Substitutions in a minibinder against an anti-sigma-factor antagonist

The target was an anti-sigma-factor antagonist from Xanthobacteraceae.

Target sequence: MLDIKHATLGDILTVNLTGQLNTLGCGQLGEVLDGWLATGGSNTLIDFAGVTYINSSGLRLLWRHHSLVTGKDGLVVFSSVHYTIFQVFDISGLAHLFQFANTFDEALGRFQPPRTDGSAETA

Starting binder sequence: MDEDLNPEEIELLLKILQYSIKRKKFRKVLVQLYGGGLKADEESVIKFLAKFSPREILRIFKRVIKEFSEQLARGEVDNDNN

Here is the predicted structure of the unmutated complex.
Amino acid sequence: MLDIKHATLGDILTVNLTGQLNTLGCGQLGEVLDGWLATGGSNTLIDFAGVTYINSSGLRLLWRHHSLVTGKDGLVVFSSVHYTIFQVFDISGLAHLFQFANTFDEALGRFQPPRTDGSAETA
Amino acid sequence: MDEDLNPEEIELLLKILQYSIKRKKFRKVLVQLYGGGLKADEESVIKFLAKFSPREILRIFKRVIKEFSEQLARGEVDNDNN
Repeated sequence: MLDIKHATLGDILTVNLTGQLNTLGCGQLGEVLDGWLATGGSNTLIDFAGVTYINSSGLRLLWRHHSLVTGKDGLVVFSSVHYTIFQVFDISGLAHLFQFANTFDEALGRFQPPRTDGSAETA
Repeated sequence: MDEDLNPEEIELLLKILQYSIKRKKFRKVLVQLYGGGLKADEESVIKFLAKFSPREILRIFKRVIKEFSEQLARGEVDNDNN
């Protein structure tokens, strides 16, 4: 069973996951992620604090989403990945491709663009 | 309908495998599952996988990930970095 809470924060889709990224959960998450991309969105923050299991369907979904977002010059960040779950990313080789942050707030910091004039979000 | 692999997904699978094969843990689980004198070094695993179609490689990948995840759940895998 996977519980998915999601919301928009500026140009970022934030997704909070609880439970298992198995075949059924991947279908549900896939709809949320594809819906975001269909709006023209790209930047995605996926919080893993509540994730207890991930299988190959989950890895494939996340990799596909990462590829699509990167193709749109966007960023995907995974926050709060427990060591056990991180080991699955590591054995699959995806740990070298994905961006991880220890906390949700640190993950949000990864979406700050390099500043050249400092007029980012006021207009 | 059991098959969802299109050309893009096959390409993605092959890219993932290039990284997975470099992981010692992946190769060790693969050897545990397929035995028969298969060595856990990268070259041996590449040669083993090269004999299979992308569909078969996906099945092998799924089996390795499943086994590793189950080993973790059973406490049979040490967290190597403590």

All structures and effects on binding described here were predicted by computation, and none was measured in a laboratory.

The first variant combined L12E with R23K and scored above the starting design. In binder helix 1, L12 had rested against the target's W63; glutamate kept that contact and added salt bridges to the target's R60 and R64. In the following loop, lysine preserved the salt bridge to the target's D90, gave up a hydrogen bond to H96, and packed against I91 and G93. Either substitution could have supplied the gain, and both were carried forward.

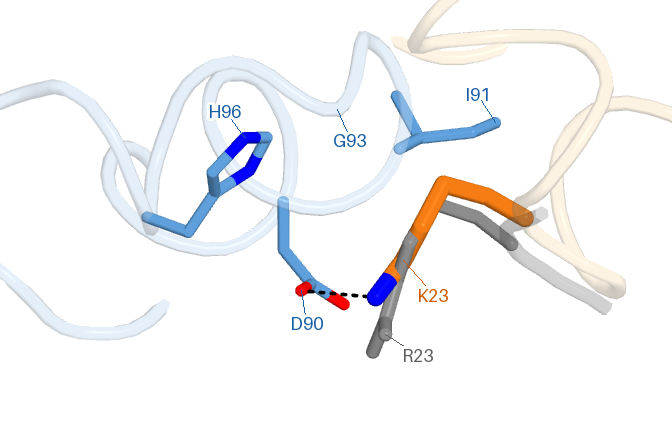
R23K beside target residues D90, I91, G93 and H96, with the old side chain gray, the new one orange and the target's residues blue. The close-ups each come from a single predicted structure, whose polar contacts are dashed; the discussion ignores those that don't recur across predictions.

K25F, in binder helix 2, was predicted to bind worse than the best design so far. Lysine had hydrogen-bonded to the target's Q87 and lain against I91, whereas phenylalanine only grazed them. Contacts gained elsewhere apparently did not make up for a ring that could neither donate the hydrogen bond nor pack closely.

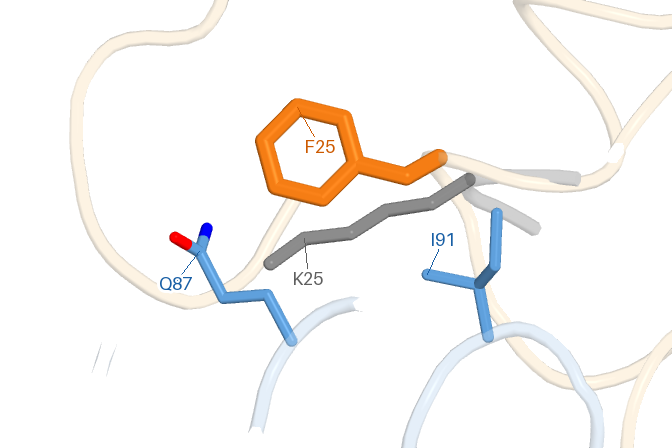
K25F with the target's Q87 and I91.

Pairing K23D with E70M was strongly disfavored by the calculation, which could not place the binder reliably. K23 had formed a salt bridge with the target's D90, while E70, in binder helix 4, had only brushed the target's Y53. Repulsion between the new aspartate and D90 was a plausible cause, although neither substitution was tested alone.

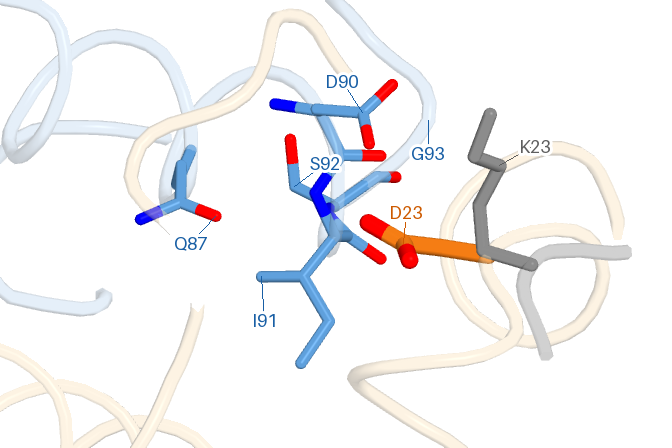
K23D overlaid on the earlier pose, near the target's Q87, D90 and I91.

N79V, in the binder's C-terminal loop, left the prediction about where it was and was not kept. Asparagine had made marginal contact with the target's Y83 and Q87, and valine found no lasting partner, so there was probably little to lose here.

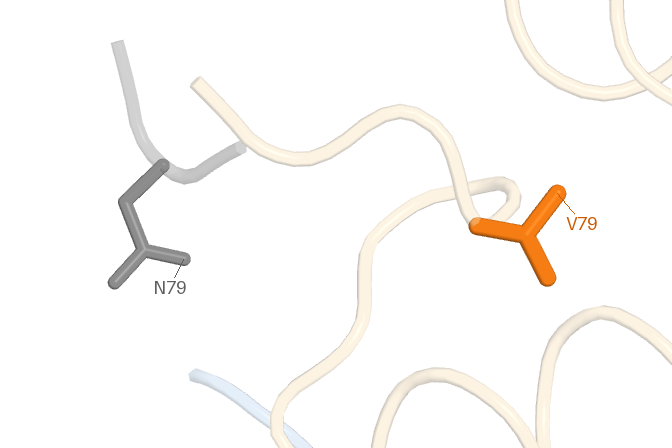
N79V, with the old binder overlaid on the new pose and no target residue near enough to draw.

With F68L in helix 4, the binder scored below the best design so far. Phenylalanine had covered Q87, V88 and I91 on a target helix. Leucine still reached V88 and I91 but not Q87, and the hydrogen bond from the binder's K25 to Q87 also disappeared. The smaller side chain seemed to cover too little of this patch, despite being hydrophobic.

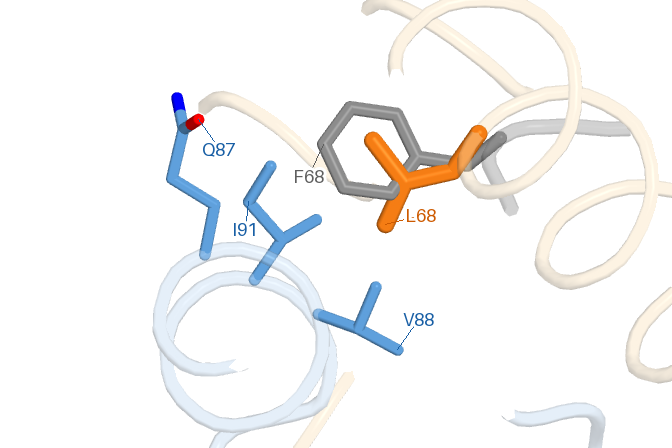
F68L against the target's Q87, V88 and I91.

The calculation was roughly indifferent to S20A, in binder helix 1, and serine stayed. Alanine still touched the target's S92 but lacked the hydrogen bonds that serine had made to its backbone. Those bonds therefore appeared dispensable, at least while the side chain remained small.

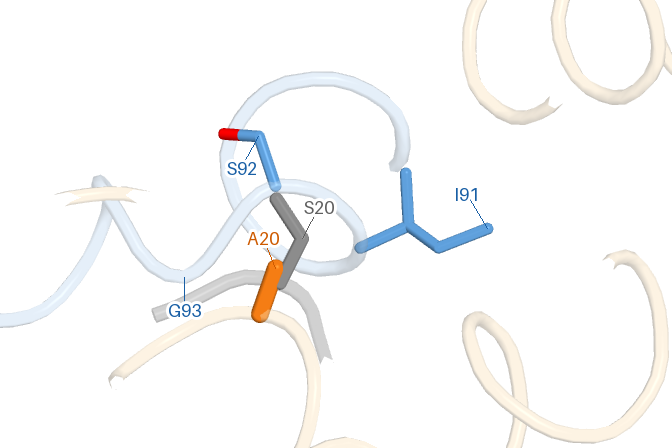
S20A next to the target's I91, S92 and G93.

A variant carrying E12M and S69D was predicted to bind far worse, and its position on the target was uncertain. Methionine removed the charge that had paired with the target's R60 and R64. In binder helix 4, S69 had touched the target's Y53 and hydrogen-bonded to the backbone of I54, a close approach that might not tolerate a carboxylate. The two effects could not be separated.

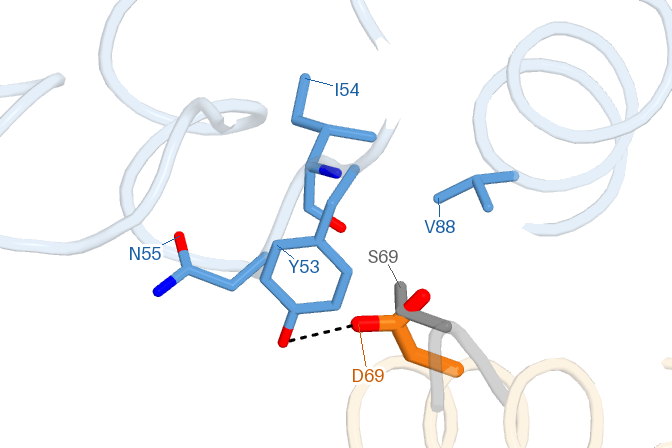
S69D among target residues Y53, I54, N55 and V88.

F26M, in binder helix 2, was favored by the calculation and became part of the best design so far. Phenylalanine had packed against the target's I91, which methionine scarcely reached. The binder's L13 gained contact with the target's W63, while its S20 lost a hydrogen bond to the target's S92 backbone and its K25 no longer lay against I91. These mixed changes did not clearly explain the improvement.

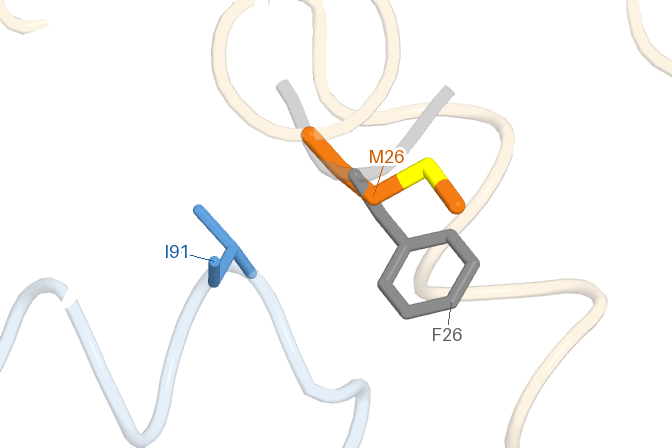
F26M beside the target's I91.

S20E scored far below the best design so far. Serine had by then been sitting against the target's S92 and hydrogen-bonding to the backbone of I91; with glutamate, no dependable arrangement of the complex emerged. Since alanine had been tolerated, the likely problem was a long, negatively charged side chain crowded against the target's backbone carbonyls.

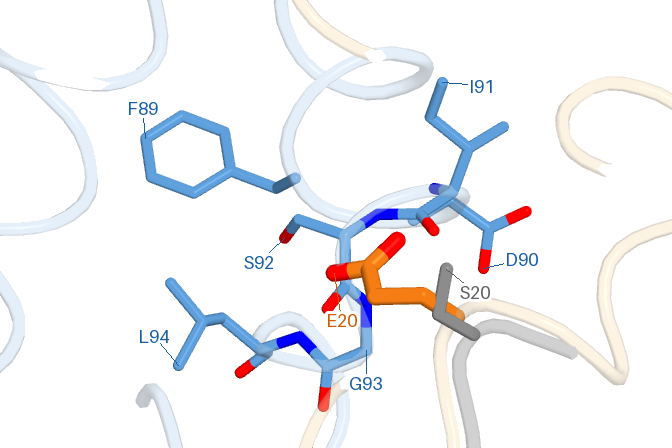
S20E superimposed on the earlier pose, with target residues F89 through L94.

Y19I and K23R together were heavily disfavored. In binder helix 1, tyrosine had leaned on the target's H96, whereas isoleucine met G93 instead. Arginine retained the salt bridge to the target's D90 and added a hydrogen bond to its backbone. Farther along the interface, the binder's E9 and L13 moved from the target's W63 to R60, suggesting that helix 1 had shifted. This variant alone could not assign the loss to either substitution.

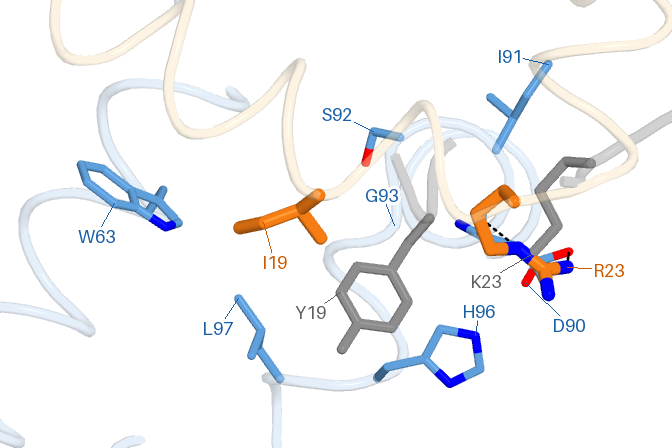
Y19I and K23R with target residues including W63, D90, G93 and H96.

Predicted binding fell sharply with L13V, in binder helix 1. Valine contacted the target's W63 as leucine had, although the binder's E9 lost its contact with that ring and its F61 gained one with the target's S92. Such modest changes did not account for so large a drop. Valine is shorter and branches next to the backbone, which may have suited the helix or its fit against W63 less well.

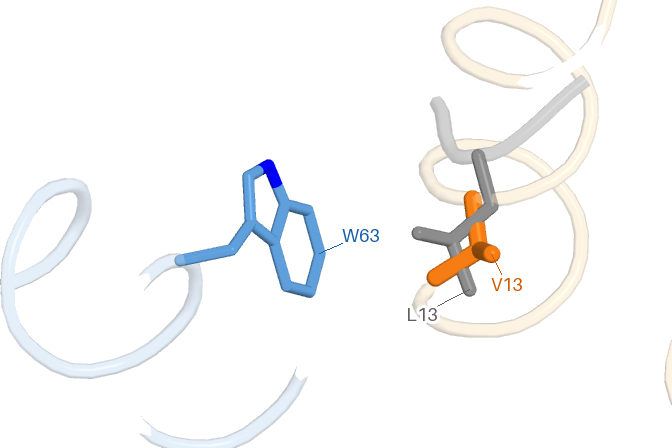
L13V next to the target's W63.

The double substitution F68S and S69T scored far below the best design so far and left the binding pose unresolved. Serine could hardly replace a ring spanning the target's Q87, V88 and I91. Threonine kept a hydroxyl, but its extra methyl might have hindered the approach to the target's Y53 and the I54 backbone. The earlier F68L result made the missing ring a reasonable suspect, without clearing threonine.

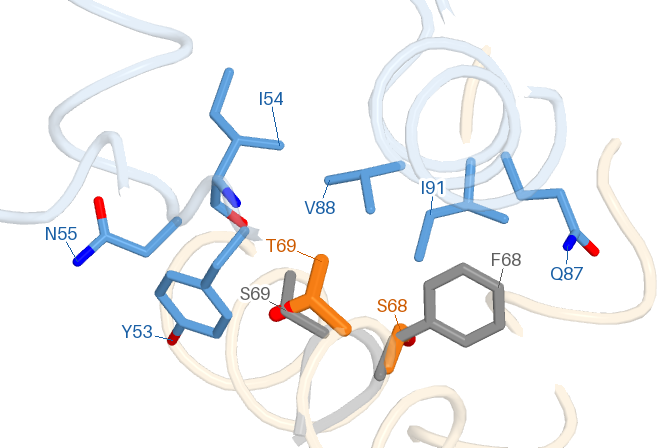
F68S and S69T overlaid on the earlier pose, near the target's Y53, I54, Q87, V88 and I91.

N81Y made no appreciable difference to predicted binding and was not adopted. Neither asparagine nor tyrosine held a steady contact with the target from this site in the binder's tail. The binder's I65 lost contact with the target's I91, at no evident cost.

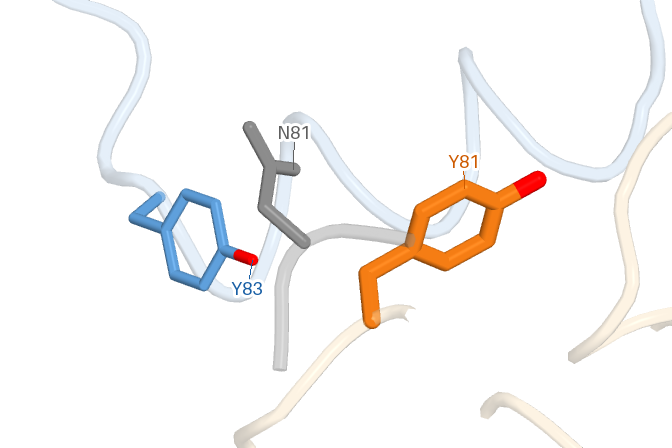
N81Y and the target's Y83.

The calculation strongly disfavored I65S, in binder helix 4. Isoleucine had bridged two stretches of the target, touching N55, S56 and L59 on one side and I91 and S92 on the other. The serine variant could not be positioned with confidence, probably because a small polar group left this central space unfilled.

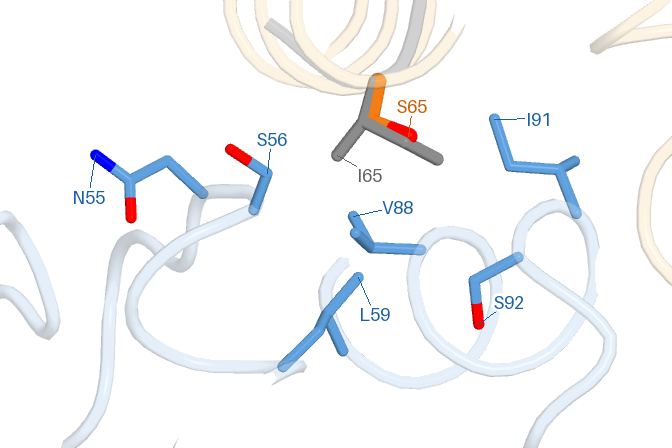
I65S superimposed on the earlier pose, among the target's N55, S56, L59, V88, I91 and S92.

L13I was predicted to bind much worse. Leucine had rested on the target's W63, but isoleucine made no consistent contact with the target. The two are equal in size and similarly hydrophobic, which pointed to shape. Isoleucine and valine both branch at the beta carbon, and their shared result suggested that this helical position tolerated such branching poorly.

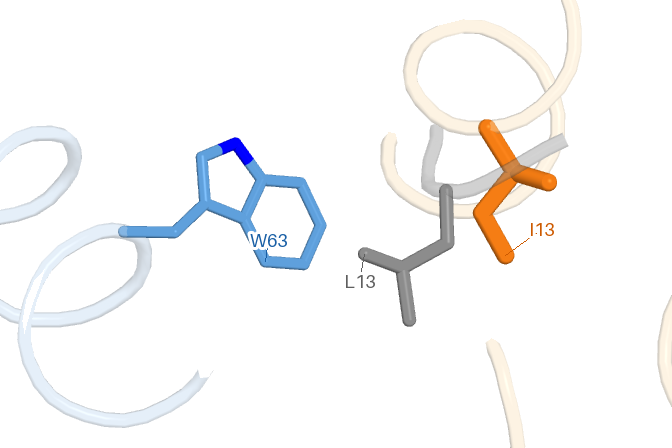
L13I with the target's W63.

F68Q scored far lower than the best design so far and yielded no trustworthy pose. Glutamine has considerable reach, but its flexible chain and polar amide were presumably a poor substitute for the flat nonpolar face that had covered the target's Q87, V88 and I91.

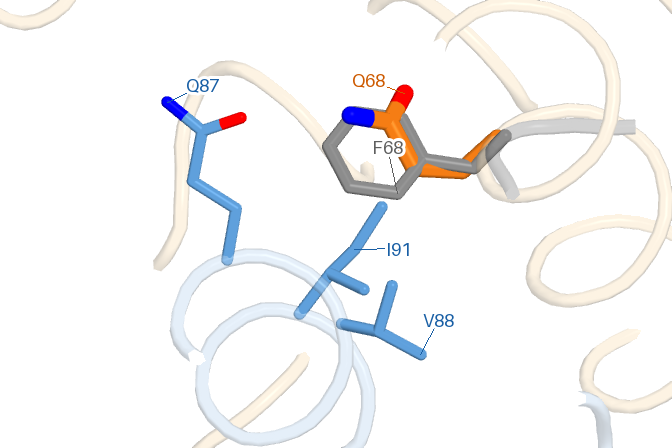
F68Q beside target residues Q87, V88 and I91.

With F68G, predicted binding was far weaker, and the binder's placement was again uncertain. Glycine removed the side chain that had met the target's Q87, V88 and I91, and may also have loosened binder helix 4. Leucine had been the least damaging replacement here, consistent with a need for hydrophobic bulk.

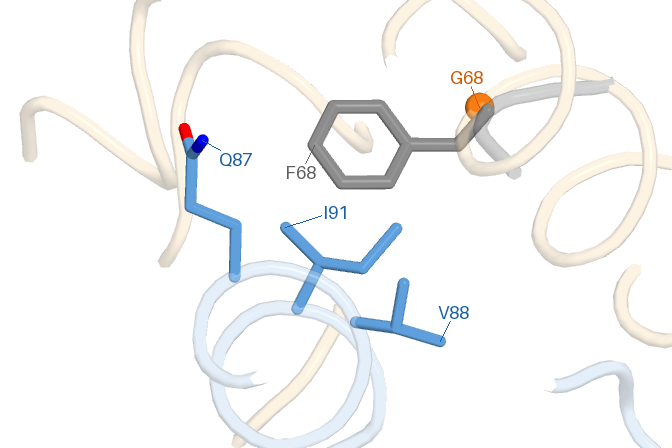
F68G overlaid on the earlier pose, facing the target's Q87, V88 and I91.

K66D, in binder helix 4, scored far above the best design so far and was carried forward. Lysine had only skimmed the target's Y53, whereas aspartate hydrogen-bonded to both the backbone and the side chain of the target's S56. That serine lay at the start of a helix, where exposed backbone amides commonly welcome a short, negatively charged acceptor. The binder's E70 also gained a hydrogen bond to Y53, and both it and the binder's A73 packed against that ring, suggesting that helix 4 had seated more closely.

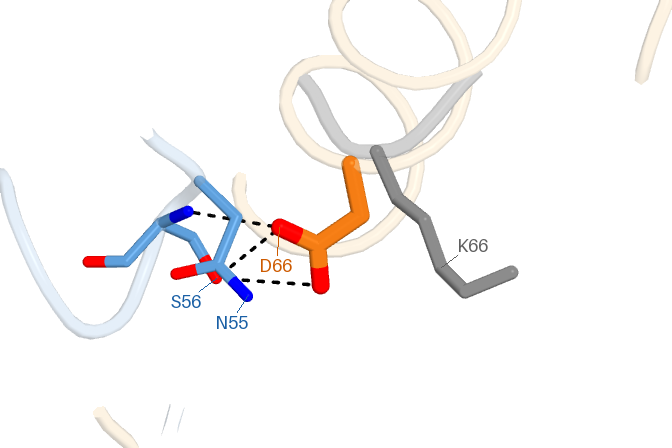
K66D next to the target's N55 and S56.

K23R on its own scored about level with the best design so far, so lysine remained. Both side chains formed the salt bridge to the target's D90 and lay against D90 and I91. The target's R60 lost contact with the binder's M1 and L5 but gained it with L13. This near equivalence suggested that L12E had driven the first variant's gain and Y19I the later loss, although the surrounding sequences differed.

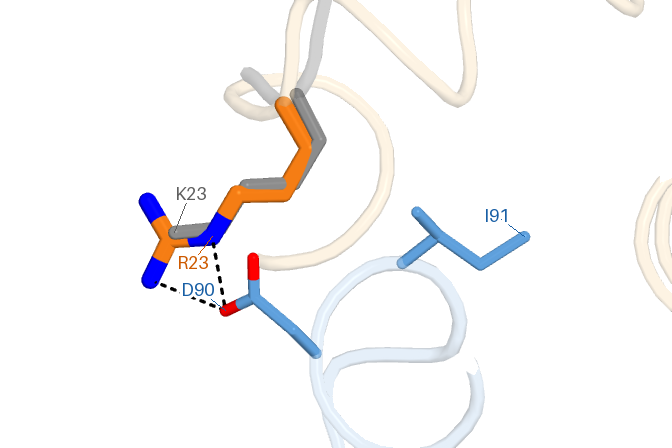
K23R with the target's D90 and I91.

The best design overall carried L12E, R23K, F26M and K66D. It was predicted to bind far better than the starting design, and its interface was modelled with confidence.

Final binder sequence: MDEDLNPEEIEELLKILQYSIKKKKMRKVLVQLYGGGLKADEESVIKFLAKFSPREILRIFKRVIDEFSEQLARGEVDNDNN

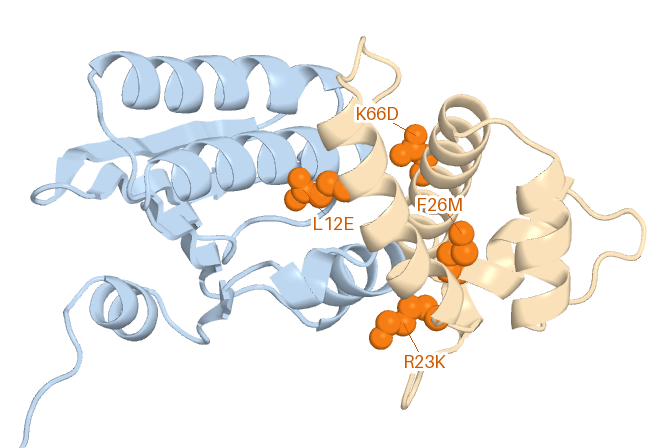
The final complex, with the target pale blue, the binder pale orange and side chains that differ from the start shown as orange spheres.

Taken together, the predictions favored a hydrophobic center on binder helix 4, with short polar side chains beside it. I65 lay across the target's S56, L59 and S92, and the aromatic F68 covered its Q87, V88 and I91. Aspartate at binder position 66, bonded to the target's S56, gave the largest gain, while the binder's S69 and E70 engaged the target's I54 backbone and Y53.

Along binder helix 1 and the segment after it, the predictions favored leucine at 13 against the target's W63, a small residue at 20 against S92, lysine or arginine at 23 opposite D90, and lysine at 25 for Q87. The binder's I16 also packed on the target's W63, L94 and L97, but was never varied. Support for E12 and Y19 in the binder was indirect, and the salt bridges of E12 were absent from the final model. Methionine was preferred to phenylalanine at 26 for unclear reasons, and the tail substitutions at 79 and 81 offered nothing. The changes to avoid, by these calculations, were beta branching at 13, glutamate at 20, phenylalanine at 25, probably an acid at 23, and smaller or polar side chains at 65 and 68.